Side-chain swaps in a minibinder against ModC 1

The target is the ABC transporter domain of the molybdenum import ATP-binding protein ModC 1 from Bradyrhizobium diazoefficiens.

Target sequence: KGYIEVAFNGSLASILLDTQFSVPAKGVTAIFGPPGCGKTTLARCIAGVQRLPNGFCAIDGEIWQDETTFRPPHLRRVAYVFQLPILSSHLSVRRTLLYNASNSEPTLIDFDGVVELLGLAPLLERTPSHLSKTERQRLALGSALLGQPRLLLLDDPLIVRDRSAKCEILPFLERILQSLALPMIYISHDITDIERLADHLVMMKDGTVTAAGPLNVTQSDPALASRSEAA

Starting binder sequence: SDEEDIEELDEQIDDLYDEVIEAIDKGEDSPNNIDNLITEMLKLMKILSSLPSDGDDEMADYVFFRILNLLNLVERAFERRKKQ

Modelled complex:
């Protein structure tokens, strides 16, 4: 497994980004900073839904953006999981999952695997309008995984405000981490989530990266340390 | 208003979602139709990006997420048919 490499320097709308980092393309990297620091704008740039000219983004050496290349978002296989799922209220959980399932040879996880991993079996015949908030979040995660993503982006504003929902969803995220070789970027302004989930940390303030590196930083392999922009 | 514009985009996404589901159910695999769906969604994404909002607008973020999710759905649903 290689690295996720990012460099976005310039202005987007009302945000000036000066971000550069390299993190492993495995496990969880948290992007942490106060509200308004540019975390979500950076995530949009990584997903390709906003374009900062002259930006750089690569995963495992595969270029998504450089001076001459811009891979459109639908070809990056990024699953962006935000506070609420995009669900049709008339489709059952089962049909919602099946519409999101990839071809006949899934590379990450198949339908039965998602159902087991996220505890969805008792919900399959219900419609999303009859699900609790955390059940809808689990459905959104399952739908994202069935698309066989290359990278999972998690943006966590609702979980931060509802401790009951956080306690319910975090164990499922941990099961995903333990079961699948899927890199994740977790966007948060709450350090406690990061301490529980993350292997690497990118700290942001006012559009800049102020520190980046392994969460439990000690003297480590120089090759890994040399890829940290803030360390 | 920006709020009314975002709500109108959200309704257009509902219509696109229904259109995509119908295309999947019919087994529609015309390269031109798939390209038109992707182009329309990318156009909506550009419109959303041009509104006076930033990364702190939760409704705008929600709409971005819906468009990205729908783009991914279209790419996955029709990728198999293109290759076979």
């Amino acid at each position: 497994k290689g690295y996720i490499e990012v460099a976005f320097n310039g202005s987007l709308a009302s945000i000036l980004l000066d971000t550069q980092f390299s993190v492993p393309a495995k496990g969880v990297t948290a992007i942490f900073g106060p509200p308004g620091c540019g975390k979500t704008t950076l995530a949009r740039c990584i997903a390709g839904v906003q374009r900062l000219p002259n930006g750089f983004c690569a995963i495992d050496g595969e270029i998504w953006q450089d001076e001459t290349t811009f891979r459109p978002p639908h070809l990056r296989r990024v699953a962006y999981v935000f506070q609420l799922p995009i669900l049709s209220s008339h489709l059952s959980v089962r049909r919602t999952l099946l519409y999101n399932a990839s071809n006949s040879e899934p590379t990450l996880i198949d339908f039965d695997g998602v159902v087991e991993l996220l505890g969805l079996a008792p919900l399959l015949e219900r419609t999303p309008s009859h699900l609790s908030k955390t059940e809808r979040q689990r459905l959104a995660l399952g739908s994202a995984l069935l698309g066989q993503p290359r990278l999972l982006l998690l943006d966590d504003p609702l979980i931060v405000r509802d401790r009951s929902a956080k306690c319910e969803i975090l164990p499922f995220l941990e099961r995903i981490l333990q079961s699948l070789a899927l890199p994740m970027i977790y966007i948060s302004h709450d350090i406690t989530d990061i301490e529980r989930l993350a292997d690497h940390l990118v700290m942001m303030k006012d559009g800049t990266v102020t520190a980046a590196g392994p969460l439990n930083v000690t003297q480590s392999d120089p090759a890994l340390a040399s890829r940290s922009e803030a360390a | 208003s920006d709020e009314e514009d975002i709500e109108e985009l959200d309704e257009q996404i509902d219509d696109l979602y229904d259109e995509v589901i119908e295309a999947i159910d019919k087994g529609e695999d015309s390269p031109n139709n798939i390209d038109n769906l992707i182009t329309e969604m990318l156009k909506l994404m550009k419109i959303l990006s041009s509104l006076p909002s930033d990364g702190d607008d939760e409704m705008a973020d929600y709409v971005f997420f819906r468009i990205l999710n729908l783009l991914n759905l279209v790419e996955r649903a029709f990728e198999r048919r293109k290759k076979q």

All structures and changes in binding described here are computed predictions, not measurements.

1. The first mutant makes three swaps in the binder's third helix: F64→E, N72→W and R76→V. In the starting design, F64 rests against target R44, V49 and Q50, N72 hydrogen-bonds to the backbone of target V78, and R76 lies against target G147. The mutant is predicted to destabilize the complex severely. It has no reliable bound structure, so its contacts cannot be read. Plausibly, glutamate covers target V49 poorly, tryptophan crowds a small polar site, and valine is too short to reach the target, but the three effects cannot be separated.

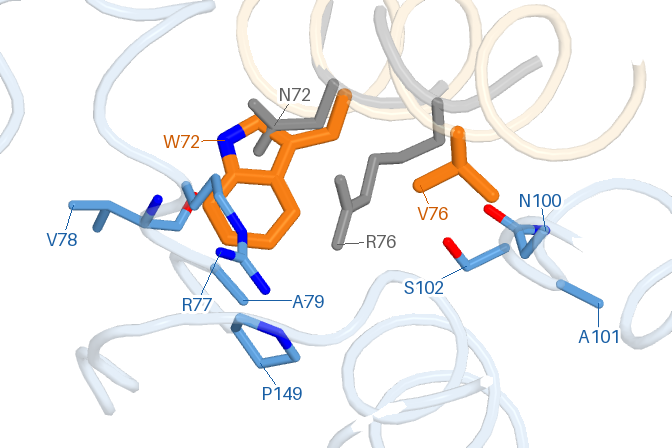
Binder swaps N72→W and R76→V are overlaid on the earlier pose near target V78, A79 and N100, with old side chains gray, new ones orange and target residues blue. Only one of the repeated predictions is pictured each time, with dashes for its possible hydrogen bonds; the description keeps to bonds found in a majority of the models.

2. Returning to the starting design, this mutant combines D25→E in the first helix with R66→M and E75→L in the third. Binder D25 hydrogen-bonds to target Y99 and packs against it, R66 leans on target I86, and E75 only grazes target H74 and L75. It is predicted to bind more weakly. E25 keeps the hydrogen bond and adds a salt bridge to target R95, M66 touches target F82 as well as I86, and L75 of the binder remains marginal. However, binder I38 and L42 lose their hold on target H74 and P73, and binder D61 comes near the like-charged target D155. Those changes may outweigh the local gains. The starting design stands.

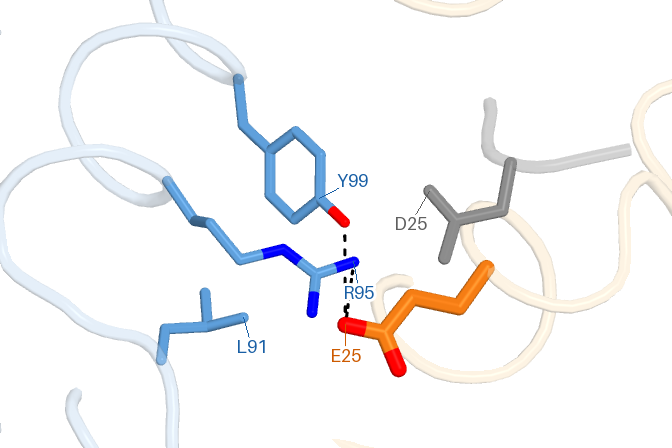
Binder swap D25→E is shown with target L91, R95 and Y99.

3. The next swaps are L51→I, in a binder loop with no lasting target contact, and Y62→A, which removes a third-helix ring that packs against target F82. This mutant comes out ahead in the prediction and becomes the best design so far. I51 still makes no steady contact, and A62 only brushes target F82 and L158, while binder N69 now packs against F82. Removing the ring may let the helix settle more comfortably against this target loop, although the loop swap could also contribute. Both swaps are carried forward.

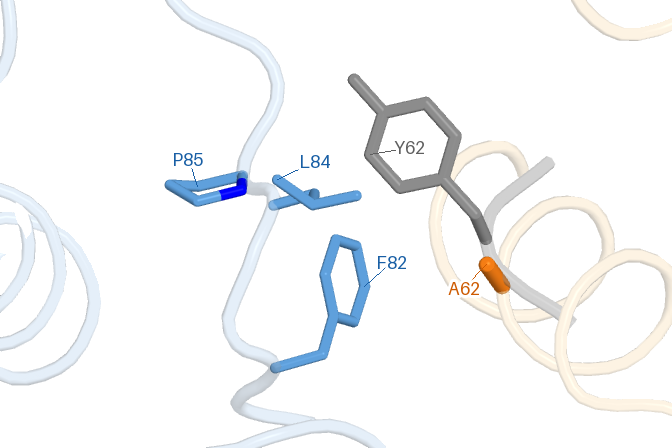
Binder swap Y62→A is shown beside target F82, L84 and P85.

4. A single swap, L68→Y, enlarges a third-helix residue that sits against target V49 and P73. Predicted binding is essentially unchanged. The tyrosine keeps those contacts, reaches target Y80 and hydrogen-bonds to the backbone of target V78. Meanwhile binder D56 loses target G36, and binder D61 no longer packs against target T40. Gains at the swapped position seem to be offset by losses farther away, and leucine is retained.

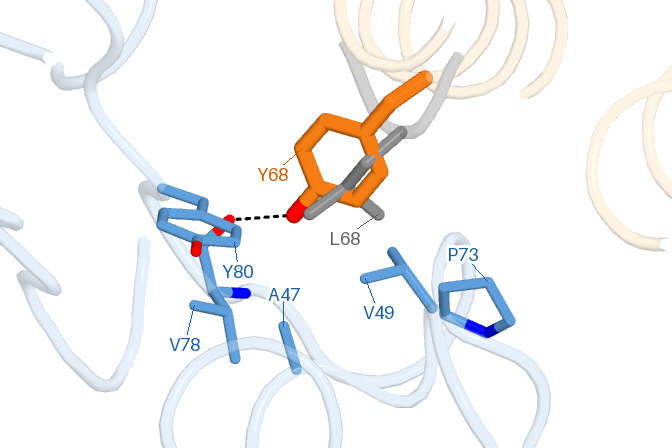
Binder swap L68→Y is shown among target V49, P73, V78 and Y80.

5. This mutant pairs I24→F with L68→R. Binder I24, in the first helix, packs against target Y99, and L68 covers target V49 and P73. The pair is predicted to impair binding greatly, and no trustworthy pose emerges. Placing a charged arginine on a nonpolar patch is a likely cause, though the larger ring at binder position 24 may also fit badly. Neither swap is kept.

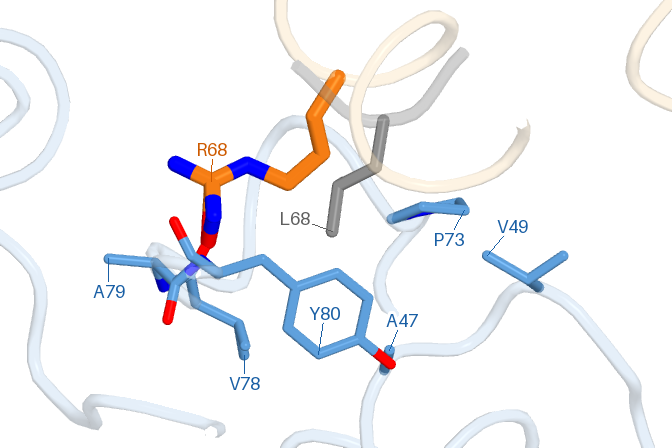
Binder swap L68→R is shown near target A47, V49, P73 and Y80.

6. Here D25→E is combined with F65→L. In the best design so far, binder D25 forms a salt bridge with target R95 and a hydrogen bond with Y99, while F65, in the third helix, lies among target R44, V49, Y80 and F82. The mutant falls behind in the prediction. E25 holds the salt bridge but only packs against Y99, without the hydrogen bond. L65 keeps Y80 and F82 and finds target L158, but lets go of R44 and V49. Either the lost hydrogen bond or the poorer coverage by a shorter, branched side chain could be responsible, and both swaps are dropped.

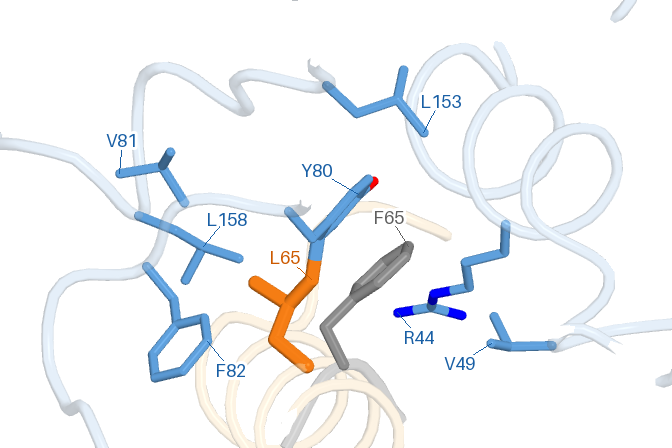
Binder swap F65→L is shown with target R44, V49, Y80, F82 and L158.

7. The swap M45→L alters a residue in the binder's second helix that touches target V49 and P73. The mutant is predicted to bind more tightly and becomes the best design so far. L45 packs against V49 alone, but binder E75 now rests on target H74, and binder D61 is no longer close to the negative charge of target D155. Because this swap is made by itself, it can take the credit. Leucine is less flexible than methionine and may seat the helices better, even though it touches less of the target.

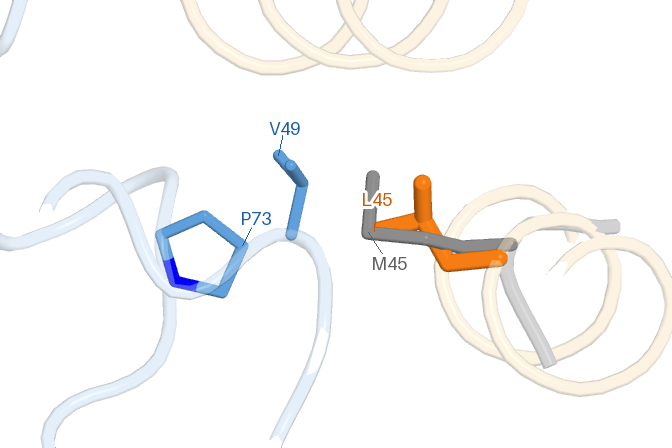
Binder swap M45→L is shown next to target V49 and P73.

8. Three swaps come together: I21→H, F64→K and R76→K. Binder I21, in the first helix, packs against target L91 and Y99, and F64 against target R44, V49 and Q50. Binder R76 runs along target N100, A101, S102 and G147 and hydrogen-bonds to the N100 backbone. The mutant comes out far behind in the prediction, with no dependable pose. Lysine at binder position 64 would remove the ring and put a positive charge beside target R44, while lysine at 76 lacks arginine's broad, flat end group. As in the first mutant, these two positions change together, so neither can be singled out. The design stays as it was.

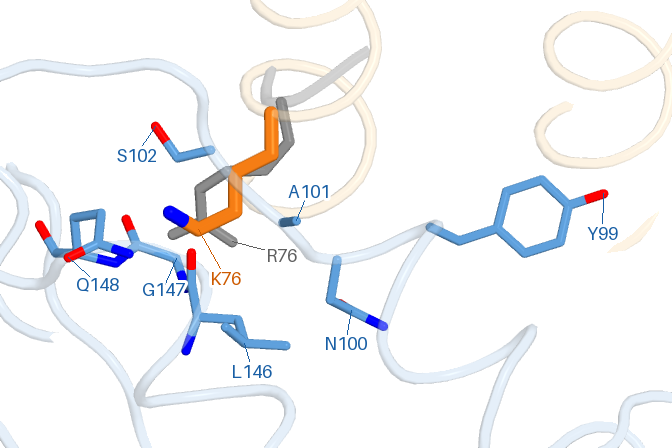
Binder swap R76→K is overlaid on the earlier pose near target N100, A101, S102 and G147.

9. This mutant introduces two glutamates, S49→E in the second helix and R80→E in the third. Binder S49 makes only glancing contact with target V49 and Q50, whereas binder R80 hydrogen-bonds to the backbone of target Y99 and A101. The swaps are predicted to destabilize the complex markedly. E49 packs against Q50 and bonds to the backbone of target R51, but E80 scarcely reaches target N103, and binder K83 loses its grip on that residue. Glutamate cannot donate hydrogen bonds to backbone carbonyls as arginine can, which may loosen this end of the helix. Both swaps are discarded.

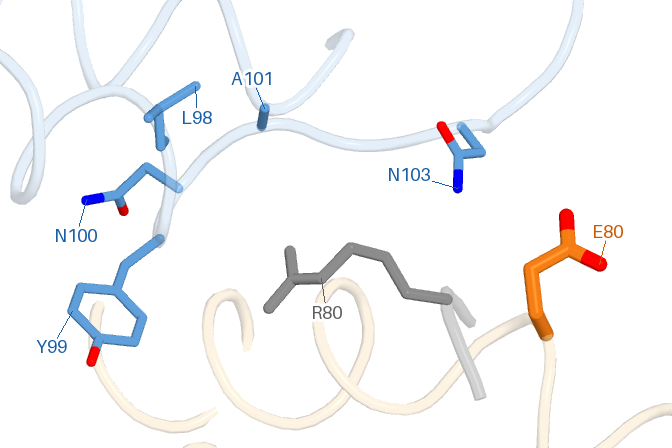
Binder swap R80→E is shown near target Y99, A101 and N103.

10. The swaps L45→I, S49→L and D54→H affect the second helix and the loop after it. Binder L45 packs against target V49, binder S49 skims target V49 and Q50, and D54 just reaches target S14. Much weaker binding is predicted. I45 still touches V49, L49 packs against Q50, and H54 hydrogen-bonds to Q50. At the same time, binder F64 loses Q50, and the backbone of binder S53 loses a hydrogen bond to target S14. The new side chains may compete with F64 for Q50, and isoleucine suits a helix less well than leucine. None is kept.

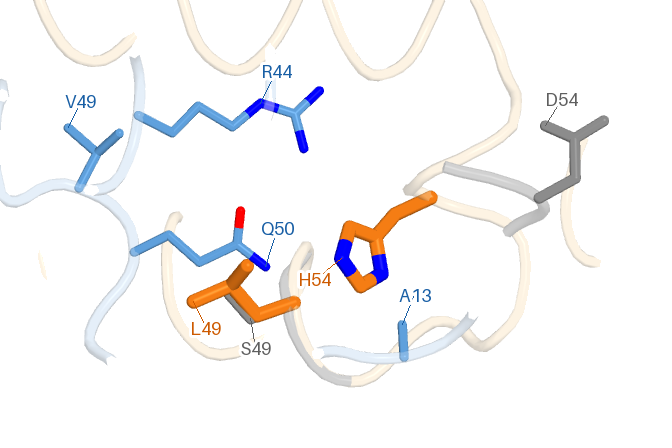
Binder swaps D54→H and S49→L are shown near target R44, V49 and Q50, with the old binder overlaid on the new pose.

11. L68→Y is tested again, now in a binder that carries L45. As before, binder L68 sits against target V49 and P73. This time the swap is predicted to impair binding. The tyrosine again adds target Y80 and the hydrogen bond to the V78 backbone, but binder D61, F65 and R66 lose their packing against target T40, A43 and F82, respectively. In both settings the larger ring appears to gain local contacts at the expense of others, so its net effect can depend on the surrounding sequence. Leucine stays.

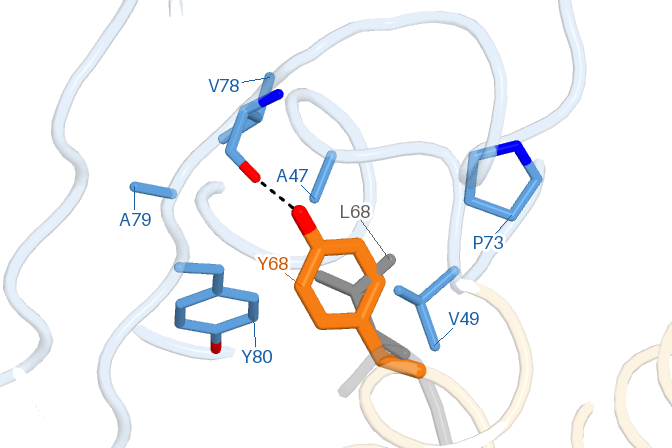
Binder swap L68→Y is shown with target A47, V49, P73, V78 and Y80.

12. The lone swap F65→M replaces the binder ring that contacts target A43, R44, V49, Y80 and F82. The mutant comes out level in the prediction. M65 keeps R44, Y80 and F82 but gives up A43 and V49. An aromatic ring therefore seems dispensable here if a long, flexible, nonpolar chain takes its place. Unlike the leucine tried earlier, methionine still reaches R44. With no gain predicted, F65 remains.

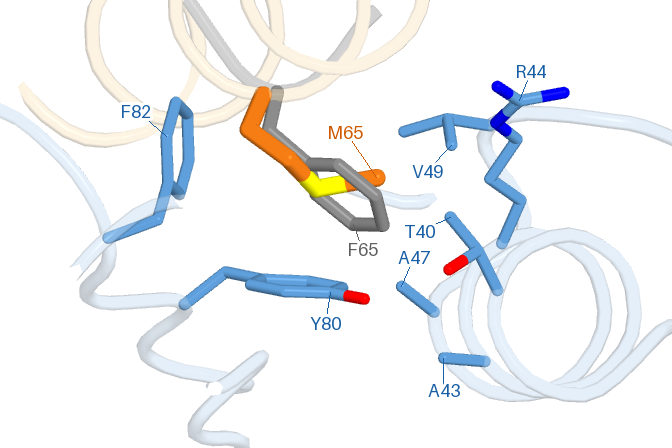
Binder swap F65→M is shown among target A43, R44, V49, Y80 and F82.

13. This mutant combines I21→H, L73→Q and R80→K. Binder I21 packs against target L91 and Y99, binder L73 against target Y99 and N100, and binder R80 bonds to the backbone of target Y99 and A101. Together the swaps are predicted to stabilize the complex, and all three enter the best design so far. H21 stays on Y99, and Q73 both packs against N100 and hydrogen-bonds to it. K80 packs against target N103 and forms hydrogen bonds with it, and the backbone of binder R76 also bonds to the N103 backbone. A better polar match to this asparagine-rich stretch is a reasonable explanation, though no swap is isolated. The result also suggests that H21 was not the main problem in the eighth mutant.

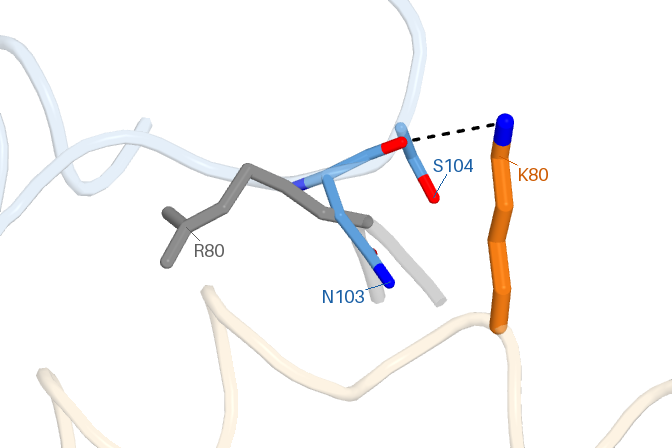
Binder swap R80→K is shown beside target N103 and S104, with the old binder overlaid on the new pose.

14. Two methionines enter the third helix through L68→M and E75→M. Binder L68 rests on target V49 and P73, and E75 on target H74. The mutant is predicted to bind far more weakly. Both methionines keep these contacts, and M68 adds target V78. However, binder D61 loses its hydrogen bond to target T40, and F65 slips off target A43 and R44. This resembles the displacement seen with tyrosine at binder position 68, but the contacts do not fully explain so large a drop. Neither swap is adopted.

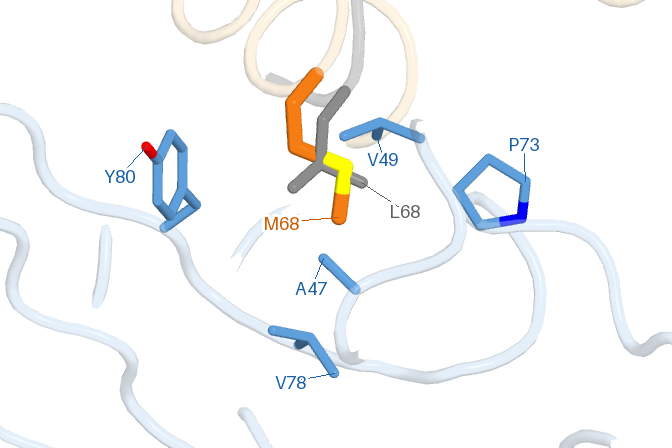
Binder swap L68→M is shown near target V49, P73, V78 and Y80.

15. The swaps A60→L, Q73→R and R76→E all lie in the third helix. Binder A60 grazes target R44, and Q73 hydrogen-bonds to target N100. Binder R76 packs against target S102, G147 and the like-charged R77, and its backbone bonds to that of target N103. The mutant is predicted to impair binding drastically and yields no credible pose. Glutamate at binder position 76 might be expected to pair with target R77, but any such benefit fails to rescue the combination. Losing arginine's packing, disturbing the N100 bond and adding bulk near R44 are all possible causes. The swaps are rejected.

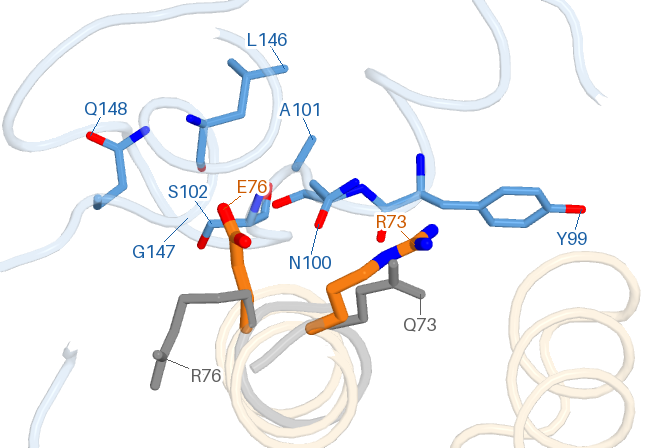
Binder swaps R76→E and Q73→R are overlaid on the earlier pose near target Y99, N100, S102 and G147.

The best design overall is the thirteenth mutant, which carries I21→H, M45→L, L51→I, Y62→A, L73→Q and R80→K. It is predicted to bind far more tightly than the starting design, with a confidently modelled interface.

Final binder sequence: SDEEDIEELDEQIDDLYDEVHEAIDKGEDSPNNIDNLITEMLKLLKILSSIPSDGDDEMADAVFFRILNLLNQVERAFEKRKKQ

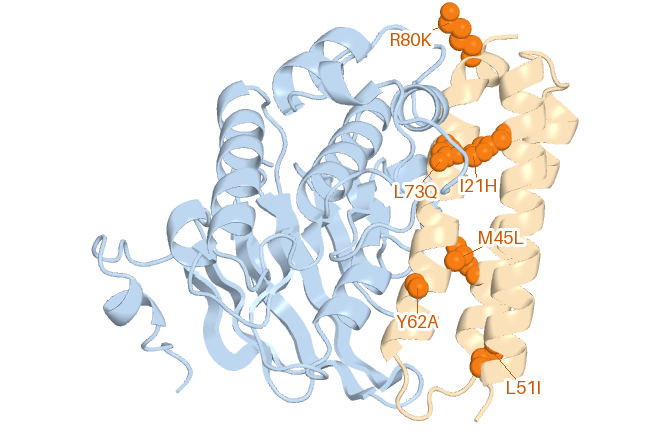
The whole final complex is shown with the target pale blue, the binder pale orange and the side chains that differ from the start as orange spheres.

Against this target, the predictions favor a binder whose third helix lays well-fitted nonpolar side chains over target R44, V49, P73, Y80 and F82. That means phenylalanine at binder position 64, phenylalanine or methionine at 65 and leucine at 68, supported by leucine at 45 from the second helix. A small residue suffices at 62. Binder D61 pairs with target T40 and R44, and N72 bonds to the backbone of the target strand at V78.

The target stretch from R95 to S104 is predicted to suit mostly polar partners. Binder H21, I24 and D25 gather around target Y99, with D25 also bridging to R95. Binder Q73 bonds to target N100, R76 lies along target S102 and G147, E79 pairs with target R77, and K80 holds target N103.

The predictions argue against charged residues at binder positions 64 and 68, glutamate at 25 or 80, larger side chains at 49, and replacing R76, although each of these was tested only alongside other swaps. They also give no reason to enlarge L68, since every added contact there came with losses elsewhere in the interface.